Designing a minibinder against a MalT-like TPR protein

Our target is a MalT-like TPR region domain-containing protein from Hyphomicrobiales, possibly just one domain of it. The site is mostly helical and mixes nonpolar side chains with charged ones. Every structure and binding outcome here is a computational prediction, and none comes from an experiment.

Here is the target: MQGSLSAIGNANDLIAETGEYLWQADVLRIEGELRLLFGASMEAEASLVQALEIARKQRAKSFELRVAMSMARLWRDRGKRNEARELLAPIYGWFTEGFDTRDLKEAKALLEELT

And here is the starting binder, 94 residues long: QKFSKKQYKKILKNALKNSKKDKNKKAKKFEKILKTKEEKILKIFSDVGDPNGFVVILAVIIKKMKKEIKNEQDEDSKALLDFVLAVVDALINQ

In silico complex, binder last:
Amino acid sequence: MQGSLSAIGNANDLIAETGEYLWQADVLRIEGELRLLFGASMEAEASLVQALEIARKQRAKSFELRVAMSMARLWRDRGKRNEARELLAPIYGWFTEGFDTRDLKEAKALLEELT
Amino acid sequence: QKFSKKQYKKILKNALKNSKKDKNKKAKKFEKILKTKEEKILKIFSDVGDPNGFVVILAVIIKKMKKEIKNEQDEDSKALLDFVLAVVDALINQ
């Protein structure tokens, strides 16, 4: 318990010092995934939408893709395959390189599943 | 610096063990989620990769959740918070 409180203080200091909006998007993505574990699907989607908006505002295409994959899986699991494909396809299609990376391989596989 | 799937399984096992010392009901939900959703949990953890960075992310989530729960009696939100706290403790103390 005491170690957790110290870690929380250190995390706040690091975020304040860096000012990194990309950490905020990844925090929101991970929060969304954790909420899905506990069945809070609507709260999870809200966190993922916020993460997507941040990634888009910052033009962080790799984070945008990662968040879009999480959202697409959520919508697929709800039976909304068309919506998931319509979200993911244009984001994946922006890339012209890096196709050997884990994220792009996973995005391709997911997109193929949705088509 | 990335943790393997085996290392994360050990983290989750230790987090569950520590959770059982505190409360029966919270440990039951934790155990149920591990039994039914372990592969998804491991994917979430492996996507981050670096355990130190993961601790930072989880600490921010804990702070946010404590603020959201402070005036509510939502058992599912409390169980999620206890899950994340137990994982952070296990990551720090390994």
């Amino acid at each position: 318990m005491q170690g957790s409180l110290s870690a929380i203080g250190n995390a706040n200091d690091l975020i304040a010092e860096t000012g990194e909006y990309l950490w905020q998007a990844d925090v929101l993505r991970i929060e969304g995934e954790l909420r899905l574990l506990f069945g809070a699907s609507m709260e999870a989607e809200a966190s993922l939408v916020q993460a997507l908006e941040i990634a888009r505002k910052q033009r962080a295409k790799s984070f945008e893709l990662r968040v879009a994959m999480s959202m697409a899986r959520l919508w697929r699991d709800r039976g909304k395959r068309n919506e998931a494909r319509e979200l993911l396809a244009p984001i994946y299609g922006w890339f012209t390189e890096g196709f050997d990376t884990r994220d792009l391989k996973e995005a391709k596989a997911l997109l193929e599943e949705l088509t | 610096q990335k943790f393997s799937k085996k290392q994360y399984k050990k983290i989750l096992k230790n987090a569950l063990k520590n959770s059982k010392k505190d409360k029966n009901k919270k440990a039951k939900k934790f155990e149920k989620i591990l039994k039914t959703k372990e592969e998804k949990i491991l994917k979430i953890f492996s996507d981050v990769g670096d355990p130190n960075g993961f601790v930072v992310i989880l600490a921010v989530i804990i702070k946010k959740m404590k603020k959201e729960i402070k005036n509510e009696q939502d058992e599912d939100s409390k169980a999620l918070l206890d899950f994340v706290l137990a994982v952070v403790d296990a990551l720090i103390n390994q």

Each step changes the binder and is judged against the baseline, meaning the best design so far.

We begin with Ile33Leu, Val60Ile and Ala79Gln, and predicted affinity rises. Binder positions 33 and 79 still rest against the target's Phe38, and position 60 against its Ile15 and Val27. The binder's Lys37 gains a hydrogen bond to the backbone of target Leu37. The new side chains may fit the same surfaces more snugly, though we cannot single one out. All three carry forward.

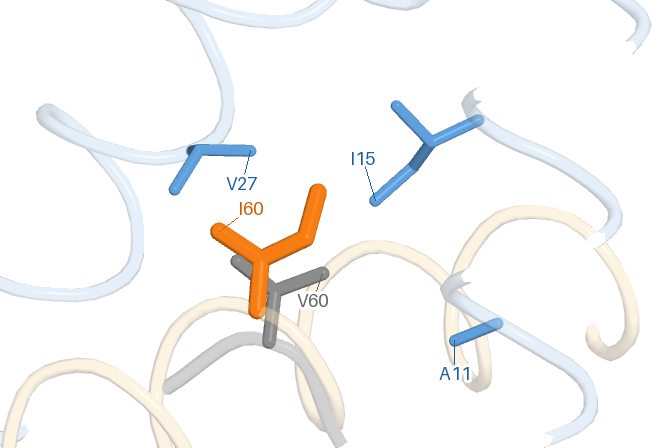
Val60Ile beside target Ala11, Ile15 and Val27, with the old side chain gray, the new one orange and target residues blue. Throughout, dashed lines are the polar contacts of just the one model drawn; some don't hold up in repeat predictions, and the text doesn't count them.

Next come Lys64Asn and Phe83Gly, and the modelled interaction gets much weaker. In the baseline, binder Lys64 forms a salt bridge with target Glu31, and binder Phe83 lies against target Phe38. With the charge and the ring both gone, the binder cannot be placed reliably. Either loss could be responsible, and we keep neither change.

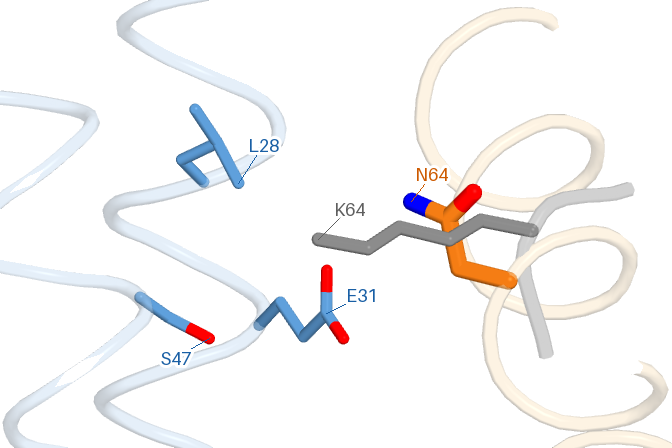
Lys64Asn with target Leu28, Glu31 and Ser47.

Lys29Ile with Gln79Phe is expected to hurt. Binder position 79 still meets target Phe38, but position 29 lets go of it, and binder Asp76 comes near the similarly charged target Glu43. Those costs may outweigh a new contact between binder Ile60 and target Glu20. The baseline stands.

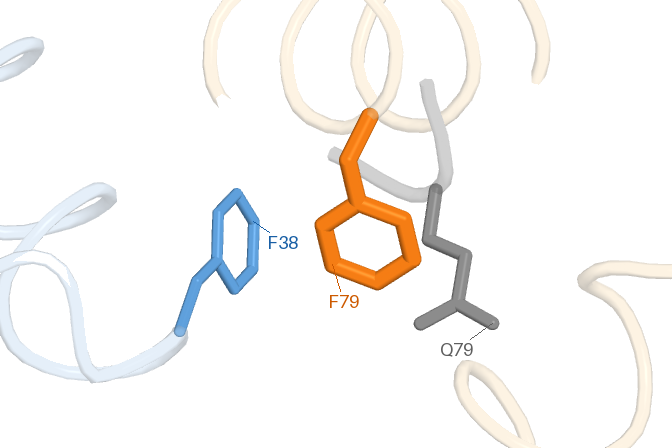
Gln79Phe next to target Phe38.

With Ile61Leu and Val88Leu, the design is expected to be a stronger binder. Position 61 trades target Ile30 for Val27 while keeping Glu31. Position 88 leaves target Ser4, which binder Ile92 picks up. Binder Lys63 gains a salt bridge to target Glu20, while binder Asp47 loses one to target Arg29. The benefit may lie in this wider rearrangement, and both changes join the baseline.

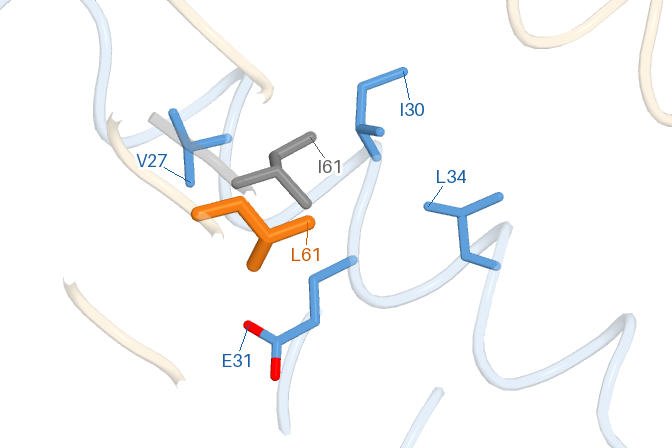
Ile61Leu among target Val27, Ile30, Glu31 and Leu34.

Now take Val55Met alone: predicted affinity falls sharply. Both side chains only graze target Ala7 and Ala11, so the local contacts explain little. Elsewhere, binder Lys63 loses its bridge to target Glu20 and binder Asn93 its hydrogen bond to target Ser4, suggesting that the longer methionine disturbs how the helices sit. Valine stays.

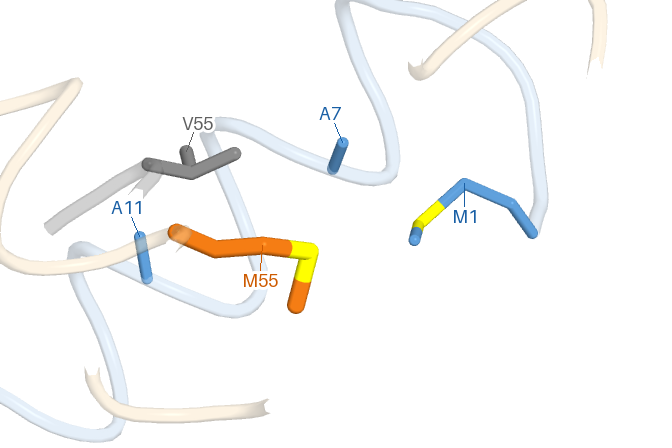
Val55Met near target Met1, Ala7 and Ala11.

One residue along, Val56Ile is predicted to be neutral. Either side chain nestles among the target's Ala11, Leu14, Ile15 and Trp23. This nonpolar patch seems to accept an extra carbon without rewarding it, and the baseline keeps valine.

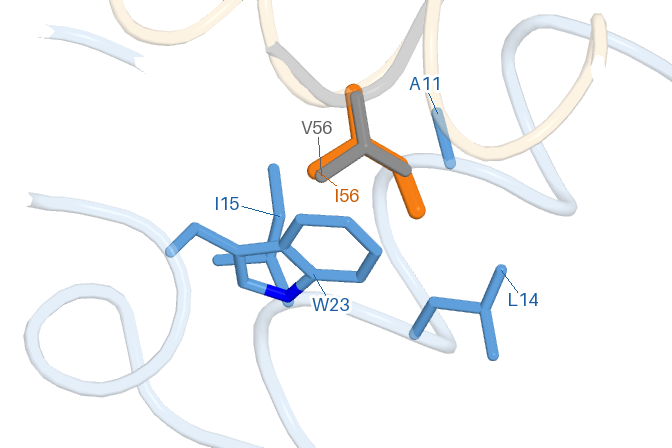
Val56Ile among target Ala11, Leu14, Ile15 and Trp23.

In the binder's second helix we try Ile44Leu, and the modelled interaction gets stronger. Isoleucine touches target Glu33 and Leu37, whereas leucine keeps Glu33 and exchanges Leu37 for Ile30 and Leu34. The two are the same size, so branching farther from the backbone probably suits this nonpolar helix face better. Leucine carries forward.

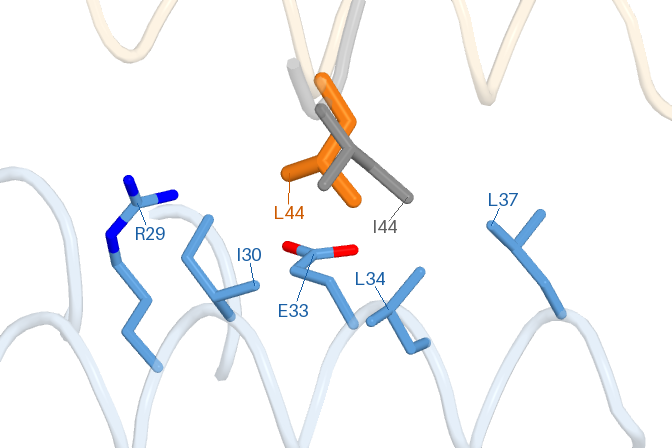
Ile44Leu with target Arg29, Ile30, Glu33, Leu34 and Leu37.

Phe3Pro, Pro51Glu and Val56Phe together are predicted to be strongly deleterious. Binder positions 3 and 51 have no lasting target contact before or after. Position 56 gives up its nonpolar patch, merely brushing target Trp23, and the binder shifts. The ring may be too bulky, although adding and removing prolines could also alter the fold. We discard the set.

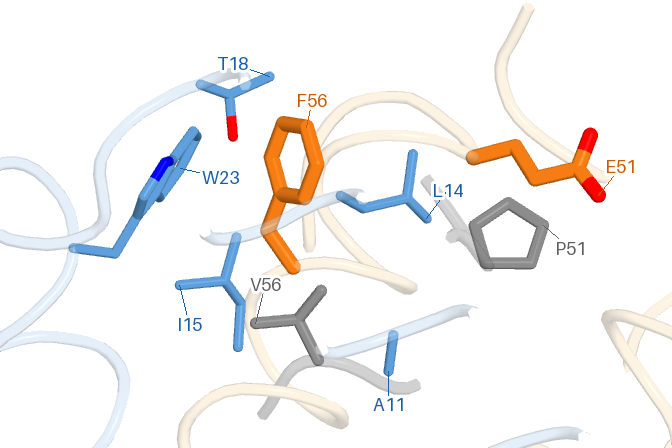
Val56Phe and Pro51Glu with target Ala11, Leu14, Ile15, Thr18 and Trp23.

When we combine Val48Glu, Ile57Val and Leu80Arg, predicted affinity falls steeply. Binder positions 48 and 57 both lose target Ile30, and position 80 loses target Leu34 and Arg35. The new glutamate pairs with target Arg66 and Arg102, but binder Asp47 loses its own bridge to the latter. The new charge pairs apparently cannot repay the lost packing, and the baseline holds.

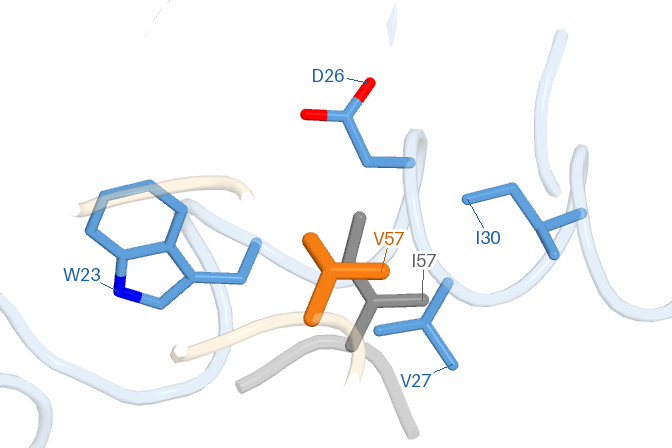
Ile57Val beside target Trp23, Asp26, Val27 and Ile30.

A design with Val56Tyr and Met65Asp is expected to be a far weaker binder. Tyrosine loses target Ala11, though it reaches the target's Thr18 and hydrogen-bonds to its Gly19 backbone. Binder position 65, previously just skimming target Arg35, now puts a negative charge near target Glu31. Crowding and repulsion are both plausible, and neither change stays.

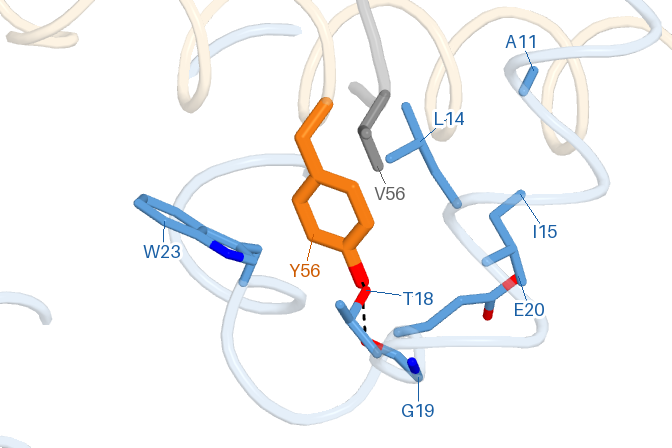
Val56Tyr with target residues including Ala11, Thr18, Gly19 and Trp23.

Lys40Phe, on its own, is expected to hurt badly. The ring keeps lysine's contact with target Leu37 and adds target Glu33, while binder Asp47 ends up near target Asp103. Perhaps removing a positive charge from this acidic neighborhood costs more than the added packing returns. We keep lysine.

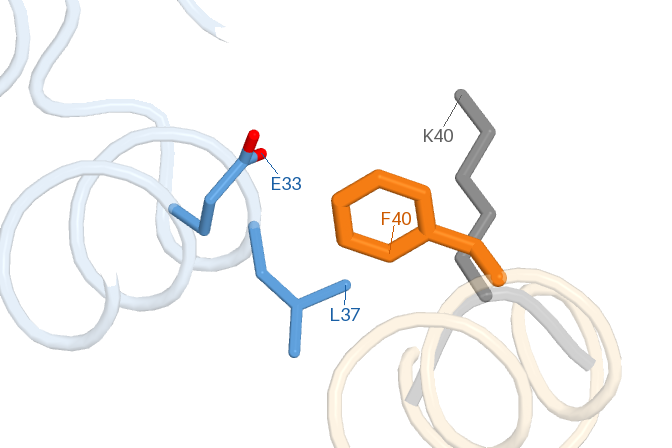
Lys40Phe against target Glu33 and Leu37.

With Lys29Thr, Gly53Leu and Phe83Gln, the modelled interaction gets far weaker. Binder position 29 loses target Phe38, and position 83 now offers that ring a polar side chain. The new leucine settles onto target Trp23 as binder Ile57 comes off it, which suggests competition for the same surface. The baseline is unchanged.

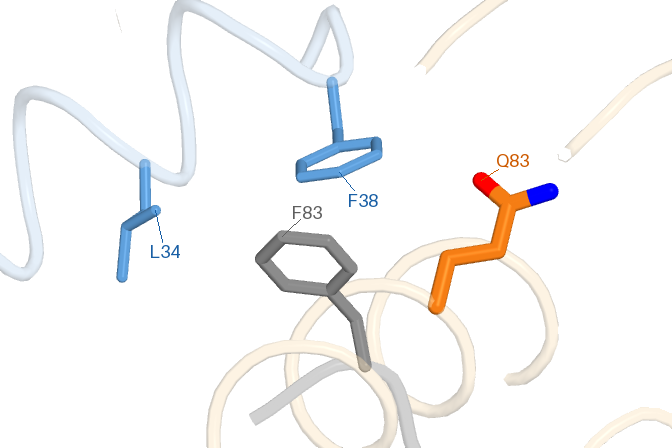
Phe83Gln near target Leu34 and Phe38.

The next step brings Asp50Lys, Phe83Val and Asp89Lys, and predicted affinity drops a long way. Binder positions 50 and 89 have no stable target partner in either form. The small valine scarcely reaches target Phe38, which binder Lys29 also loses. Poorer cover of that ring may be the cause, though the charge reversals could contribute. None is kept.

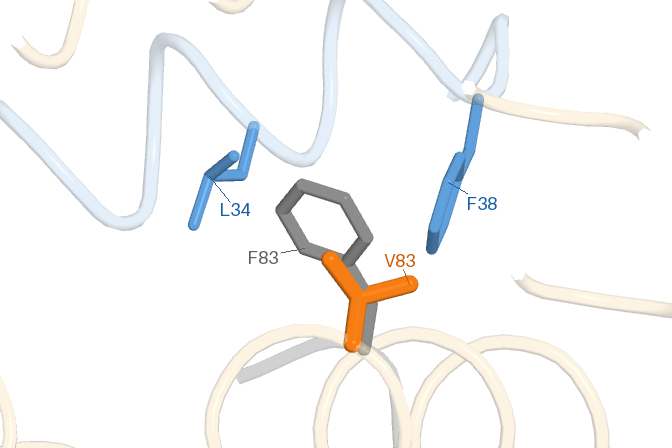
Phe83Val with target Leu34 and Phe38.

Lys43Glu, Leu61Asn and Leu80Val are predicted to be severely deleterious as a group. No dependable bound arrangement emerges, so we can only reason from the old contacts. The changes reverse a charge that pairs with target Glu106, make a partner of target Val27 polar, and shorten a side chain spanning target Leu34, Arg35 and Phe38. We return to the baseline.

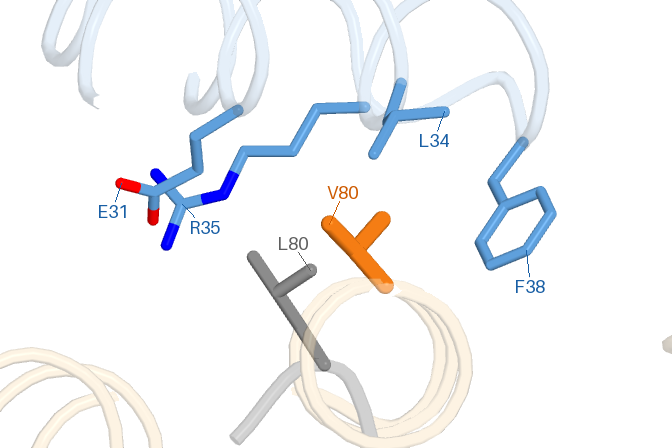
Leu80Val with target Glu31, Leu34, Arg35 and Phe38.

Together, Glu68Ser, Ser77Ala and Leu80Phe are expected to hurt greatly. The first removes a negative charge near target Glu31, and the second a faint contact with target Arg35. Phenylalanine keeps leucine's partners and adds target Glu31, but the binder moves, possibly to make room for the ring. These are set aside.

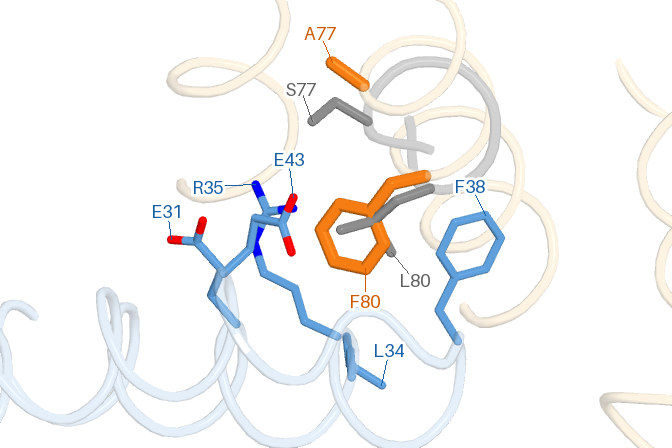
Leu80Phe and Ser77Ala with target Glu31, Leu34, Arg35, Phe38 and Glu43.

With Lys37His, Asn52Val and Leu80Val, predicted affinity falls heavily. Histidine adds a hydrogen bond to the backbone of target Leu37, and binder position 52 still only grazes target Leu14. At position 80, valine keeps target Phe38 and gains Ala40, but loses Leu34 and Arg35. Its shorter reach may be to blame, and the baseline remains.

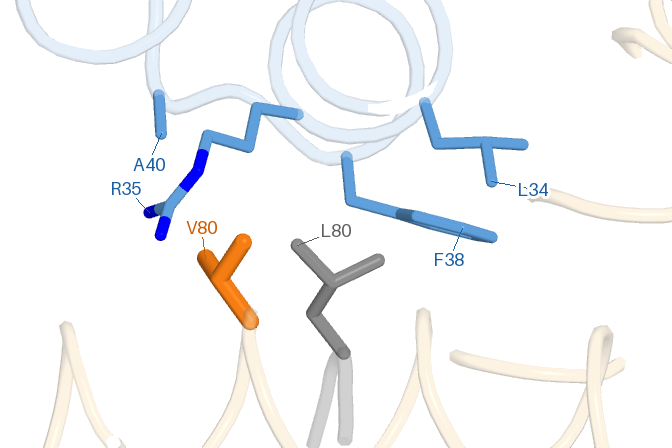
Leu80Val beside target Leu34, Arg35, Phe38 and Ala40.

So the best design carries Ile33Leu, Ile44Leu, Val60Ile, Ile61Leu, Ala79Gln and Val88Leu. It is expected to be a much stronger binder than the starting design, and its interface is modelled with confidence.

Here is its sequence: QKFSKKQYKKILKNALKNSKKDKNKKAKKFEKLLKTKEEKILKLFSDVGDPNGFVVILAILIKKMKKEIKNEQDEDSKQLLDFVLAVLDALINQ

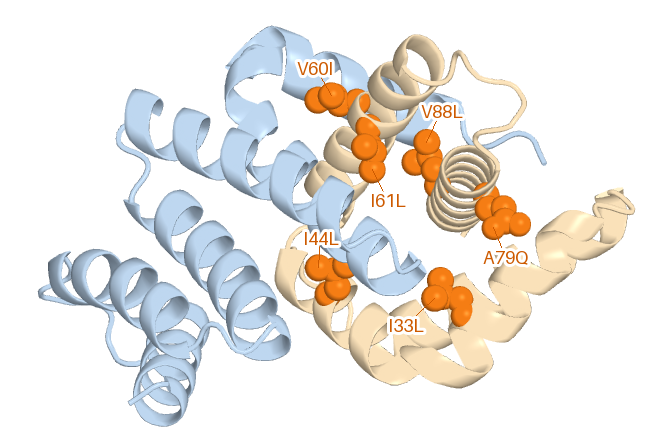
The whole final complex, with the target pale blue, the binder pale orange and side chains that differ from the start as orange spheres.

What does this target want? The predictions favor a core of medium-sized aliphatic side chains. Binder Leu44, Val48, Ile57, Ile60 and Leu61 together cover the target helix bearing Trp23, Val27, Ile30 and Leu34, with leucine at 44 the only gain shown in isolation. Binder position 56 suits valine or isoleucine. Around target Phe38, they favor keeping the binder's Lys29, Leu33, Leu80 and Phe83, although that evidence comes from grouped changes.

At the edges, the predictions favor complementary charges: binder Lys43, Lys63 and Lys64 facing target Glu106, Glu20 and Glu31 respectively, and binder Asp47 facing target Arg102. In the binder, they argue directly against methionine at 55 and phenylalanine at 40. More tentatively, they warn against aromatic rings at 56, a shorter, bulkier or charged residue at 80, losing the ring at 83, and trading nonpolar packing for new salt bridges.